# Side-chain changes in a nanobody against a bacterial BolA family protein

This site on a bacterial BolA family transcriptional regulator posed a problem of mixed chemistry. Helices carrying both hydrophobic and polar side chains lay beside a loop and a strand, so a binder had to cover nonpolar surface without leaving buried polar groups unpaired.

Target sequence: MMATPATVAQLIRDAFECESVEVEDLTGTQNHYGVTVVSAAFQGKSAVERHQMVYRALGELMKEEVHALTINPKLP

Starting nanobody sequence: QVQLVETGGGLVQPGGSLRLSCTASGFTFSVYEMNWVRQAPGKGLEWLSGISGDSGTPYYVDSVKGRFTISRDNAKNTLYLQMNSLQPDDTAVYFCARGLPDSSYPRTYLLYWGQGTQVTVSS

Co-folded model of the target and the binder:
């Protein structure tokens, strides 16, 4: 699976229910992304836990294609 | 089970210094990239610095370069962050986090985190 903003967004939406997922290629190199995720699944989760949820969703891509994420995990 | 425990936080005046430690257990410490990440009050997480496993190659965000020094002692399973010239906007909870094994530079795949240690910079 190629690392693109659409692919990153799809993996997050596949992992847990999201009201919205916005993904930006921060460097134009398709390996550094900013993601803003709005989800009720973050209810009761710390900042660390919310980051872990997003990292798990990207799993395979984070091991090869994606080098860094800037994650902004929000409640609706 | 992977455990990371940060120590060394506290109250310091502007311009002061602190050294943070992170003691690791439950995995082969020397093969993993290790990272420091902070959370300022009311803000998200900010990655600060990483260090490769056995080569000890450090990486920094520009805002801390020259003021903070990451290091590790693989014999003691301990990661360090020396913080100098501290300013009020360095006030945060500081976490250590385990990265991927044996990489040319730190990556932000951070599943395992410590509980954090509070650093407060105030007069």
């Amino acid at each position: 699976m190629m690392a693109t903003p659409a692919t990153v967004a799809q993996l997050i939406r596949d992992a847990f229910e999201c009201e919205s997922v916005e993904v930006e290629d921060l460097t134009g190199t398709q390996n550094h992304y900013g993601v803003t995720v709005v989800s009720a699944a973050f209810q009761g989760k710390s900042a660390v836990e919310r980051h872990q949820m997003v990292y798990r969703a990207l799993g395979e891509l984070m091991k090869e294609e994606v080098h860094a994420l800037t994650i902004n995990p929000k409640l609706p | 089970q992977v455990q990371l425990v940060e120590t060394g936080g506290g109250l310091v005046q502007p311009g002061g210094s602190l050294r943070l430690s992170c003691t690791a257990s439950g995995f082969t410490f020397s093969v993993y990239e290790m990272n420091w990440v902070r959370q300022a009050p009311g803000k998200g997480l900010e990655w600060l610095s990483g260090i490769s496993g056995d080569s000890g190659t450090p990486y920094y965000v520009d805002s801390v370069k020259g003021r903070f020094t990451i290091s590790r002692d693989n014999a003691k399973n301990t990661l360090y962050l020396q913080m100098n010239s501290l300013q009020p906007d360095d006030t945060a909870v500081y976490f250590c986090a385990r990265g991927l094994p044996d990489s040319s530079y730190p990556r932000t795949y951070l599943l395992y985190w410590g509980q954090g240690t509070q650093v407060t910079v105030s007069s």

All structures and shifts in binding described here are computational predictions, and none was measured. Residues are numbered sequentially along each chain, not by an antibody scheme.

At the start, the nanobody's framework residues Leu45, Phe95 and Trp113 covered a helical patch around target Val48, while its CDR3 loop reached from target Gln52 to His67. Each mutant was compared with the template, meaning the best design up to that point.

1. V31S left predicted binding essentially unchanged, and the starting design remained the template. Neither valine nor serine at this CDR1 position made a lasting contact with the target, which probably explains why trading a nonpolar side chain for a polar one mattered so little.

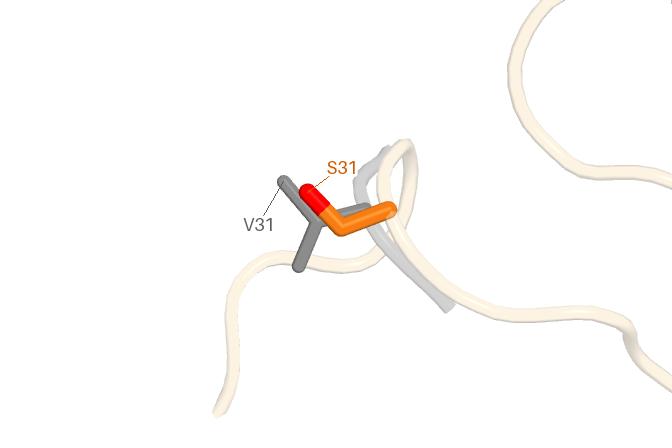
V31S is shown with the old side chain gray and the new one orange; target residues, blue in these close-ups, are too distant to appear here. Only one of the repeated predictions is pictured each time, with dashes for its possible hydrogen bonds; the description keeps to bonds found in a majority of the models.

2. E33A made the modelled interaction much stronger, and this mutant became the template. Neither side chain at this CDR1 position steadily touched the target, but CDR3 contacts shifted. Binder Arg107 now lay against target Ala68 and formed a backbone-to-backbone hydrogen bond with Leu69 in the target's strand, while binder Tyr109 left target Tyr55. Removing the charged glutamate may have let CDR3 settle against the strand.

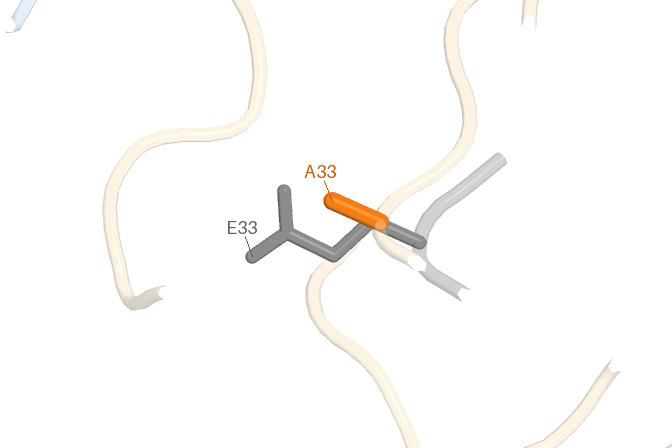
The E33A change is shown, with no target residue near enough to draw.

3. T108S lowered predicted affinity and was not kept. In the template, this CDR3 threonine hydrogen-bonded to the backbone of target Val66 and rested against His67. Serine kept that bond and added one to the backbone of target Met62, but lost the His67 packing. Binder Arg107 also lost its strand contacts, and binder Tyr109 returned to target Tyr55. Threonine's methyl group seemed to be worth more than an extra hydrogen bond.

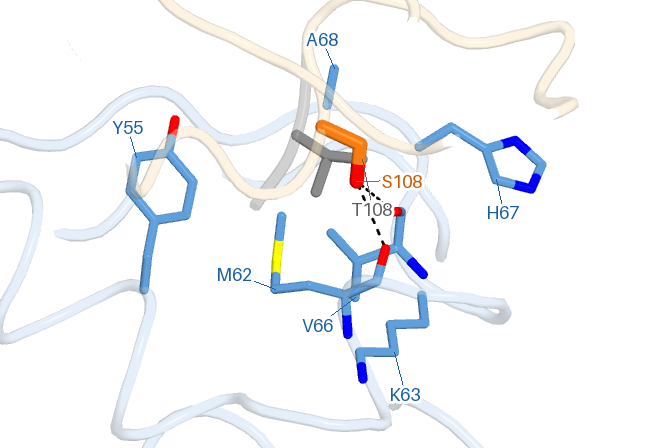
T108S is shown among target Tyr55, Met62, Lys63, Val66, His67 and Ala68.

4. L110Y underperformed the template by a wide margin in silico. The CDR3 leucine had packed against Tyr55 on a target helix. The mutant could not be placed reliably on the target, so its contacts were unknown, although a larger, rigid ring may simply not have fitted.

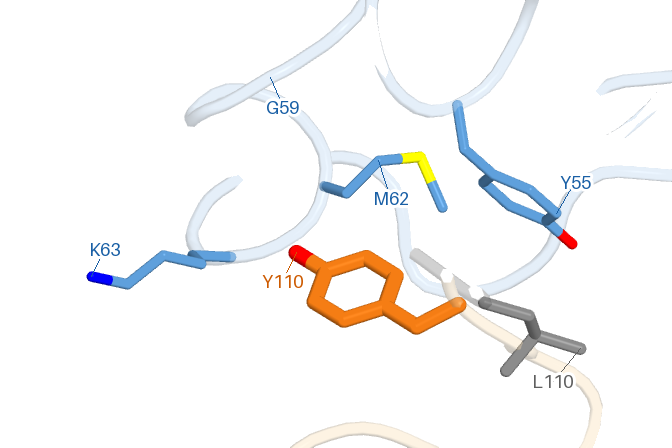
L110Y is shown with target Tyr55, Gly59, Met62 and Lys63.

5. Y105N was predicted to weaken binding greatly and was dropped. The CDR3 tyrosine had leaned on His67 in the target's loop, whereas asparagine hydrogen-bonded to that residue's backbone. Binder Thr108 and Tyr109 gained packing on target Met62 and Tyr55, respectively, but binder Arg107 lost its hold on the strand. An aromatic ring against the histidine may have helped position this stretch of CDR3.

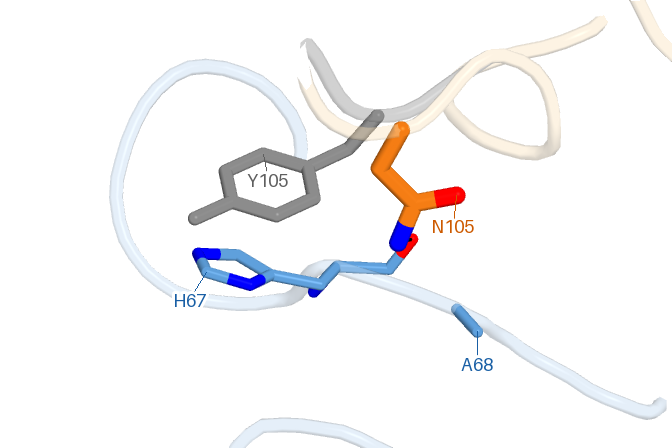
Y105N is shown beside target His67 and Ala68.

6. L111R sharply reduced predicted binding, so the template stood. This CDR3 leucine had touched target Tyr55 and Arg56 while its backbone hydrogen-bonded to Gln52. No dependable binding arrangement emerged with arginine. A long, positive side chain plausibly suited neither the space that leucine filled nor the charge of the target's own arginine.

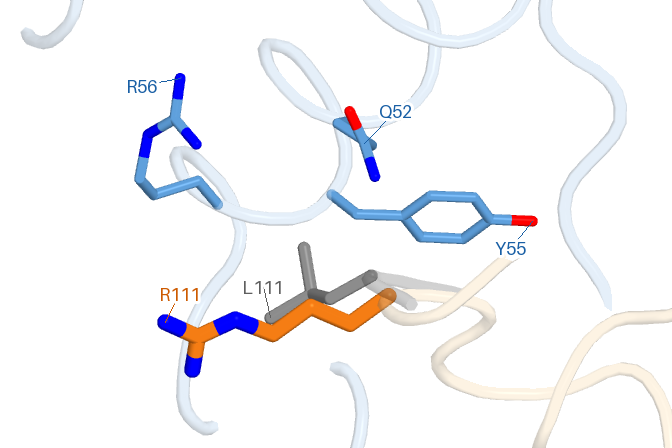
L111R is shown with target Gln52, Tyr55 and Arg56.

7. With Y109N, predicted affinity was far lower, and the change was discarded. The CDR3 tyrosine had lain against target Gly59, where the absence of a side chain can let a flat ring approach the backbone. The mutant's position on the target was uncertain, so the loss of that broad surface was only a possible explanation.

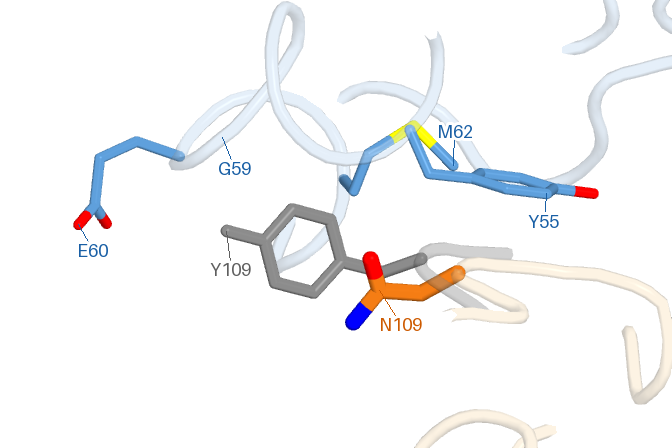
Y109N is shown near target Tyr55, Gly59, Glu60 and Met62.

8. Y105L made the modelled interaction much weaker and was not carried forward. Leucine still packed against target His67, as tyrosine had, yet binder Arg107 lost its contacts with target Ala68 and Leu69. Together with the asparagine mutant, this suggested that merely touching the histidine was insufficient and that tyrosine's size or flat shape mattered.

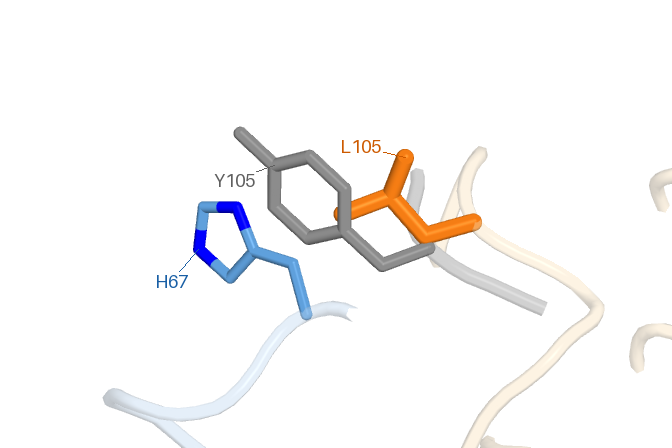
Y105L is shown next to target His67.

9. S104P improved predicted binding and joined E33A in the template. Neither serine nor proline at this CDR3 position had a persistent target contact, so direct contacts did not explain the gain. Proline restricts backbone rotation and may have steadied the loop in its bound shape.

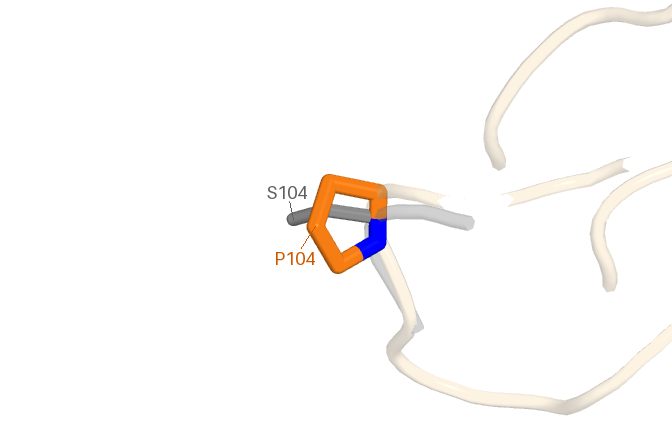
The S104P change is shown, with no target residue within drawing range.

10. R107Y underperformed the new template in silico. Arginine had packed against target Ala68, paired its backbone with Leu69 and, in this template, hydrogen-bonded to Thr70. Tyrosine maintained none of these contacts, while binder Tyr109 regained target Tyr55. The backbone pairing apparently depended on which side chain accompanied it.

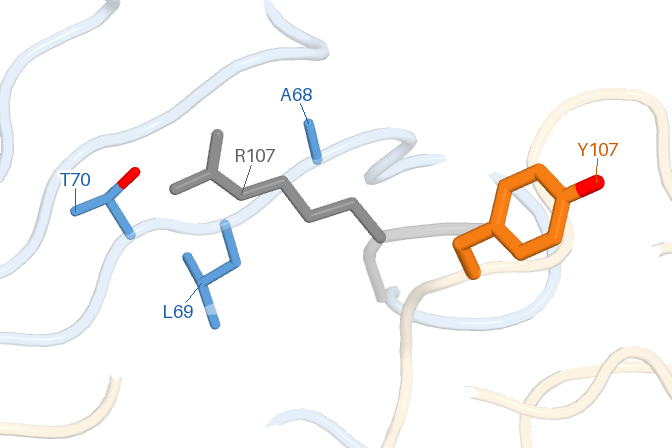
R107Y is shown alongside target Ala68, Leu69 and Thr70.

11. Predicted affinity was much lower with Y105Q, leaving the template in place. Glutamine only grazed target His67, where tyrosine had packed. Binder Arg107 lost its contacts with target Ala68, Leu69 and Thr70, and binder Tyr109 again met target Tyr55. A flexible amide seemed unable to supply the ring's support for the strand pairing.

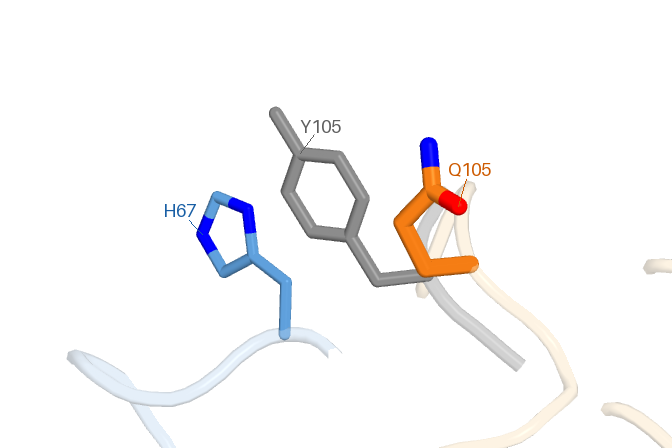
Y105Q is shown with target His67.

12. R107L was predicted to weaken binding severely and was set aside. Leucine merely brushed target His67, Ala68 and Leu69, without arginine's hydrogen bonds. Binder Thr108 also lost its packing on target His67, while binder Tyr109 picked up target Tyr55. A shorter, nonpolar side chain probably lacked the reach and polarity suited to this strand.

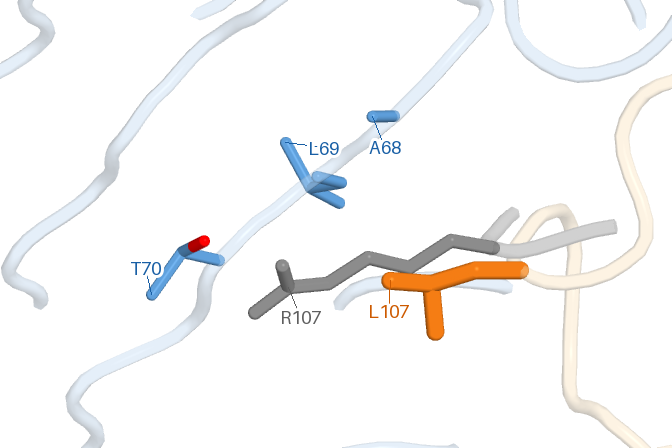
R107L is shown beside target Ala68, Leu69 and Thr70.

13. L111I reduced predicted binding, so leucine stayed. Isoleucine preserved both the backbone hydrogen bond to target Gln52 and the packing against Tyr55 and Arg56. The differences lay elsewhere: binder Arg107 lost target Ala68 and Leu69, and binder Tyr109 gained target Tyr55. Branching closer to the backbone may have nudged the loop enough to disturb its strand pairing.

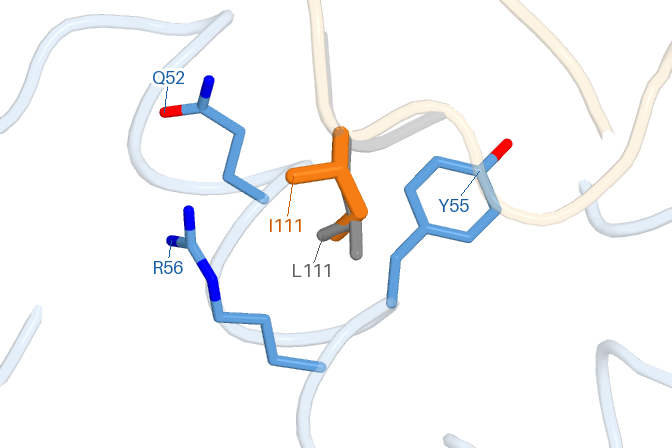
L111I is shown among target Gln52, Tyr55 and Arg56.

14. The modelled interaction got far weaker with R107M, which was not retained. Methionine kept the packing on target Ala68 but lacked the hydrogen bonds to Leu69 and Thr70, and binder Tyr109 settled on target Tyr55. Length and flexibility alone appeared insufficient, pointing to a role for arginine's charged, hydrogen-bonding tip.

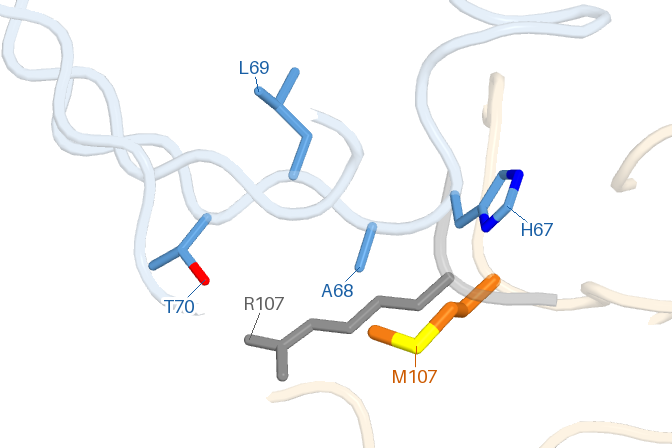
R107M is shown with target His67, Ala68, Leu69 and Thr70.

15. Y109E greatly underperformed the template in silico. Tyrosine had covered target Gly59 and Met62, whereas glutamate touched only Met62, and the backbone bond between binder Arg107 and target Leu69 disappeared. As with asparagine, a smaller polar side chain seemed a poor substitute for a broad ring on this surface.

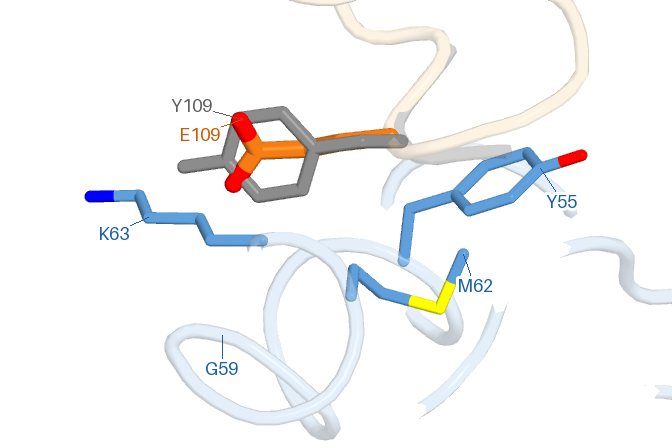
Y109E is shown near target Tyr55, Gly59, Met62 and Lys63.

16. T108N gave lower predicted affinity, and threonine was kept. Asparagine preserved the hydrogen bond to the backbone of target Val66 but not the packing on His67, while binder Tyr109 gained target Tyr55. Serine had lost the same packing, which suggested that threonine served by offering a hydroxyl and a methyl group together.

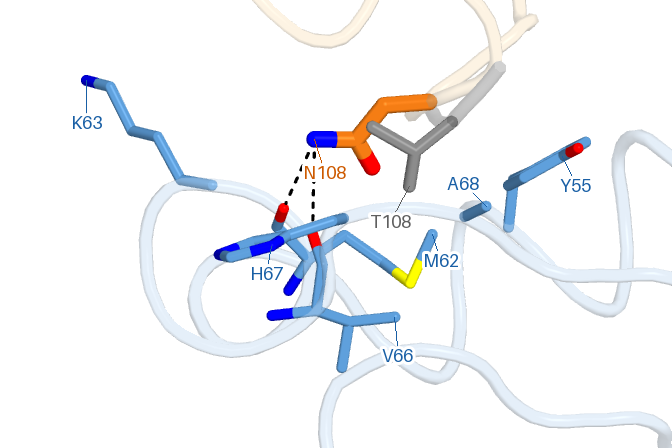
T108N is shown among target Tyr55, Met62, Lys63, Val66, His67 and Ala68.

17. L110I was predicted to strengthen binding greatly and entered the template. Isoleucine packed against target Tyr55 just as leucine had, so the contact partner alone did not explain the gain. Its different branching may have fitted the ring better or steadied the loop, without the bulk that tyrosine had brought.

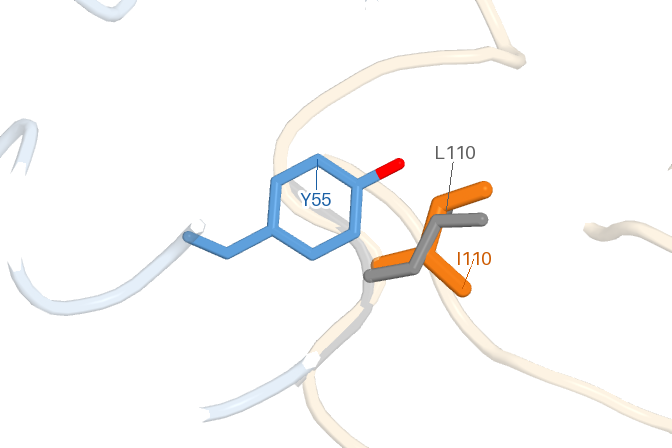
L110I is shown next to target Tyr55.

The best design overall was E33A/S104P/L110I, with far higher predicted affinity than the start and a confidently modelled interface.

Final nanobody sequence: QVQLVETGGGLVQPGGSLRLSCTASGFTFSVYAMNWVRQAPGKGLEWLSGISGDSGTPYYVDSVKGRFTISRDNAKNTLYLQMNSLQPDDTAVYFCARGLPDSPYPRTYILYWGQGTQVTVSS

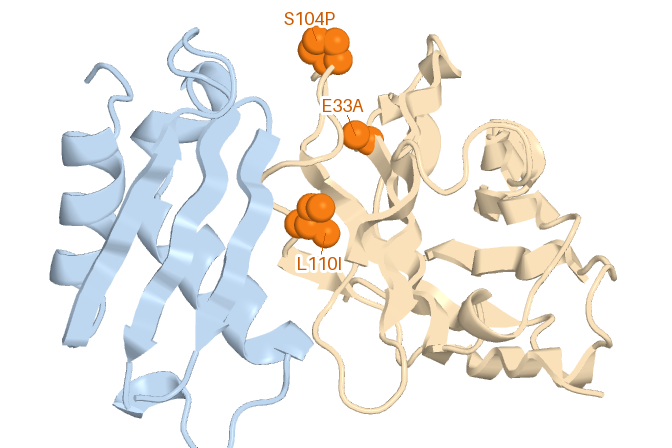
The whole final complex is shown with the target pale blue, the binder pale orange and the side chains changed by E33A/S104P/L110I as orange spheres.

The predictions favored a binder that covered the target's helical face while pairing with its strand. On the helical side, binder Leu45, Phe95 and Trp113 gathered around target Val48, although they were never varied. Target Tyr55 was best met by aliphatic side chains of specific shape, binder Ile110 and Leu111. Binder Tyr109 supplied a broad ring that, in the final design, touched target Leu58, Gly59, Met62 and Lys63, with hydrogen bonds to the Gly59 and Lys63 backbones.

Toward the strand, the predictions favored binder Tyr105 against target His67, binder Thr108 bridging target Val66 and His67, and binder Arg107 along target Ala68 to Thr70. Away from direct contact, they preferred a small, neutral Ala33 and a rigid Pro104 in the binder. They disfavored replacing either contacting tyrosine with a nonaromatic residue, placing a ring at binder position 110 or a positive charge at 111, and accepting a new hydrogen bond at the cost of the His67 packing or the backbone pairing with target Leu69.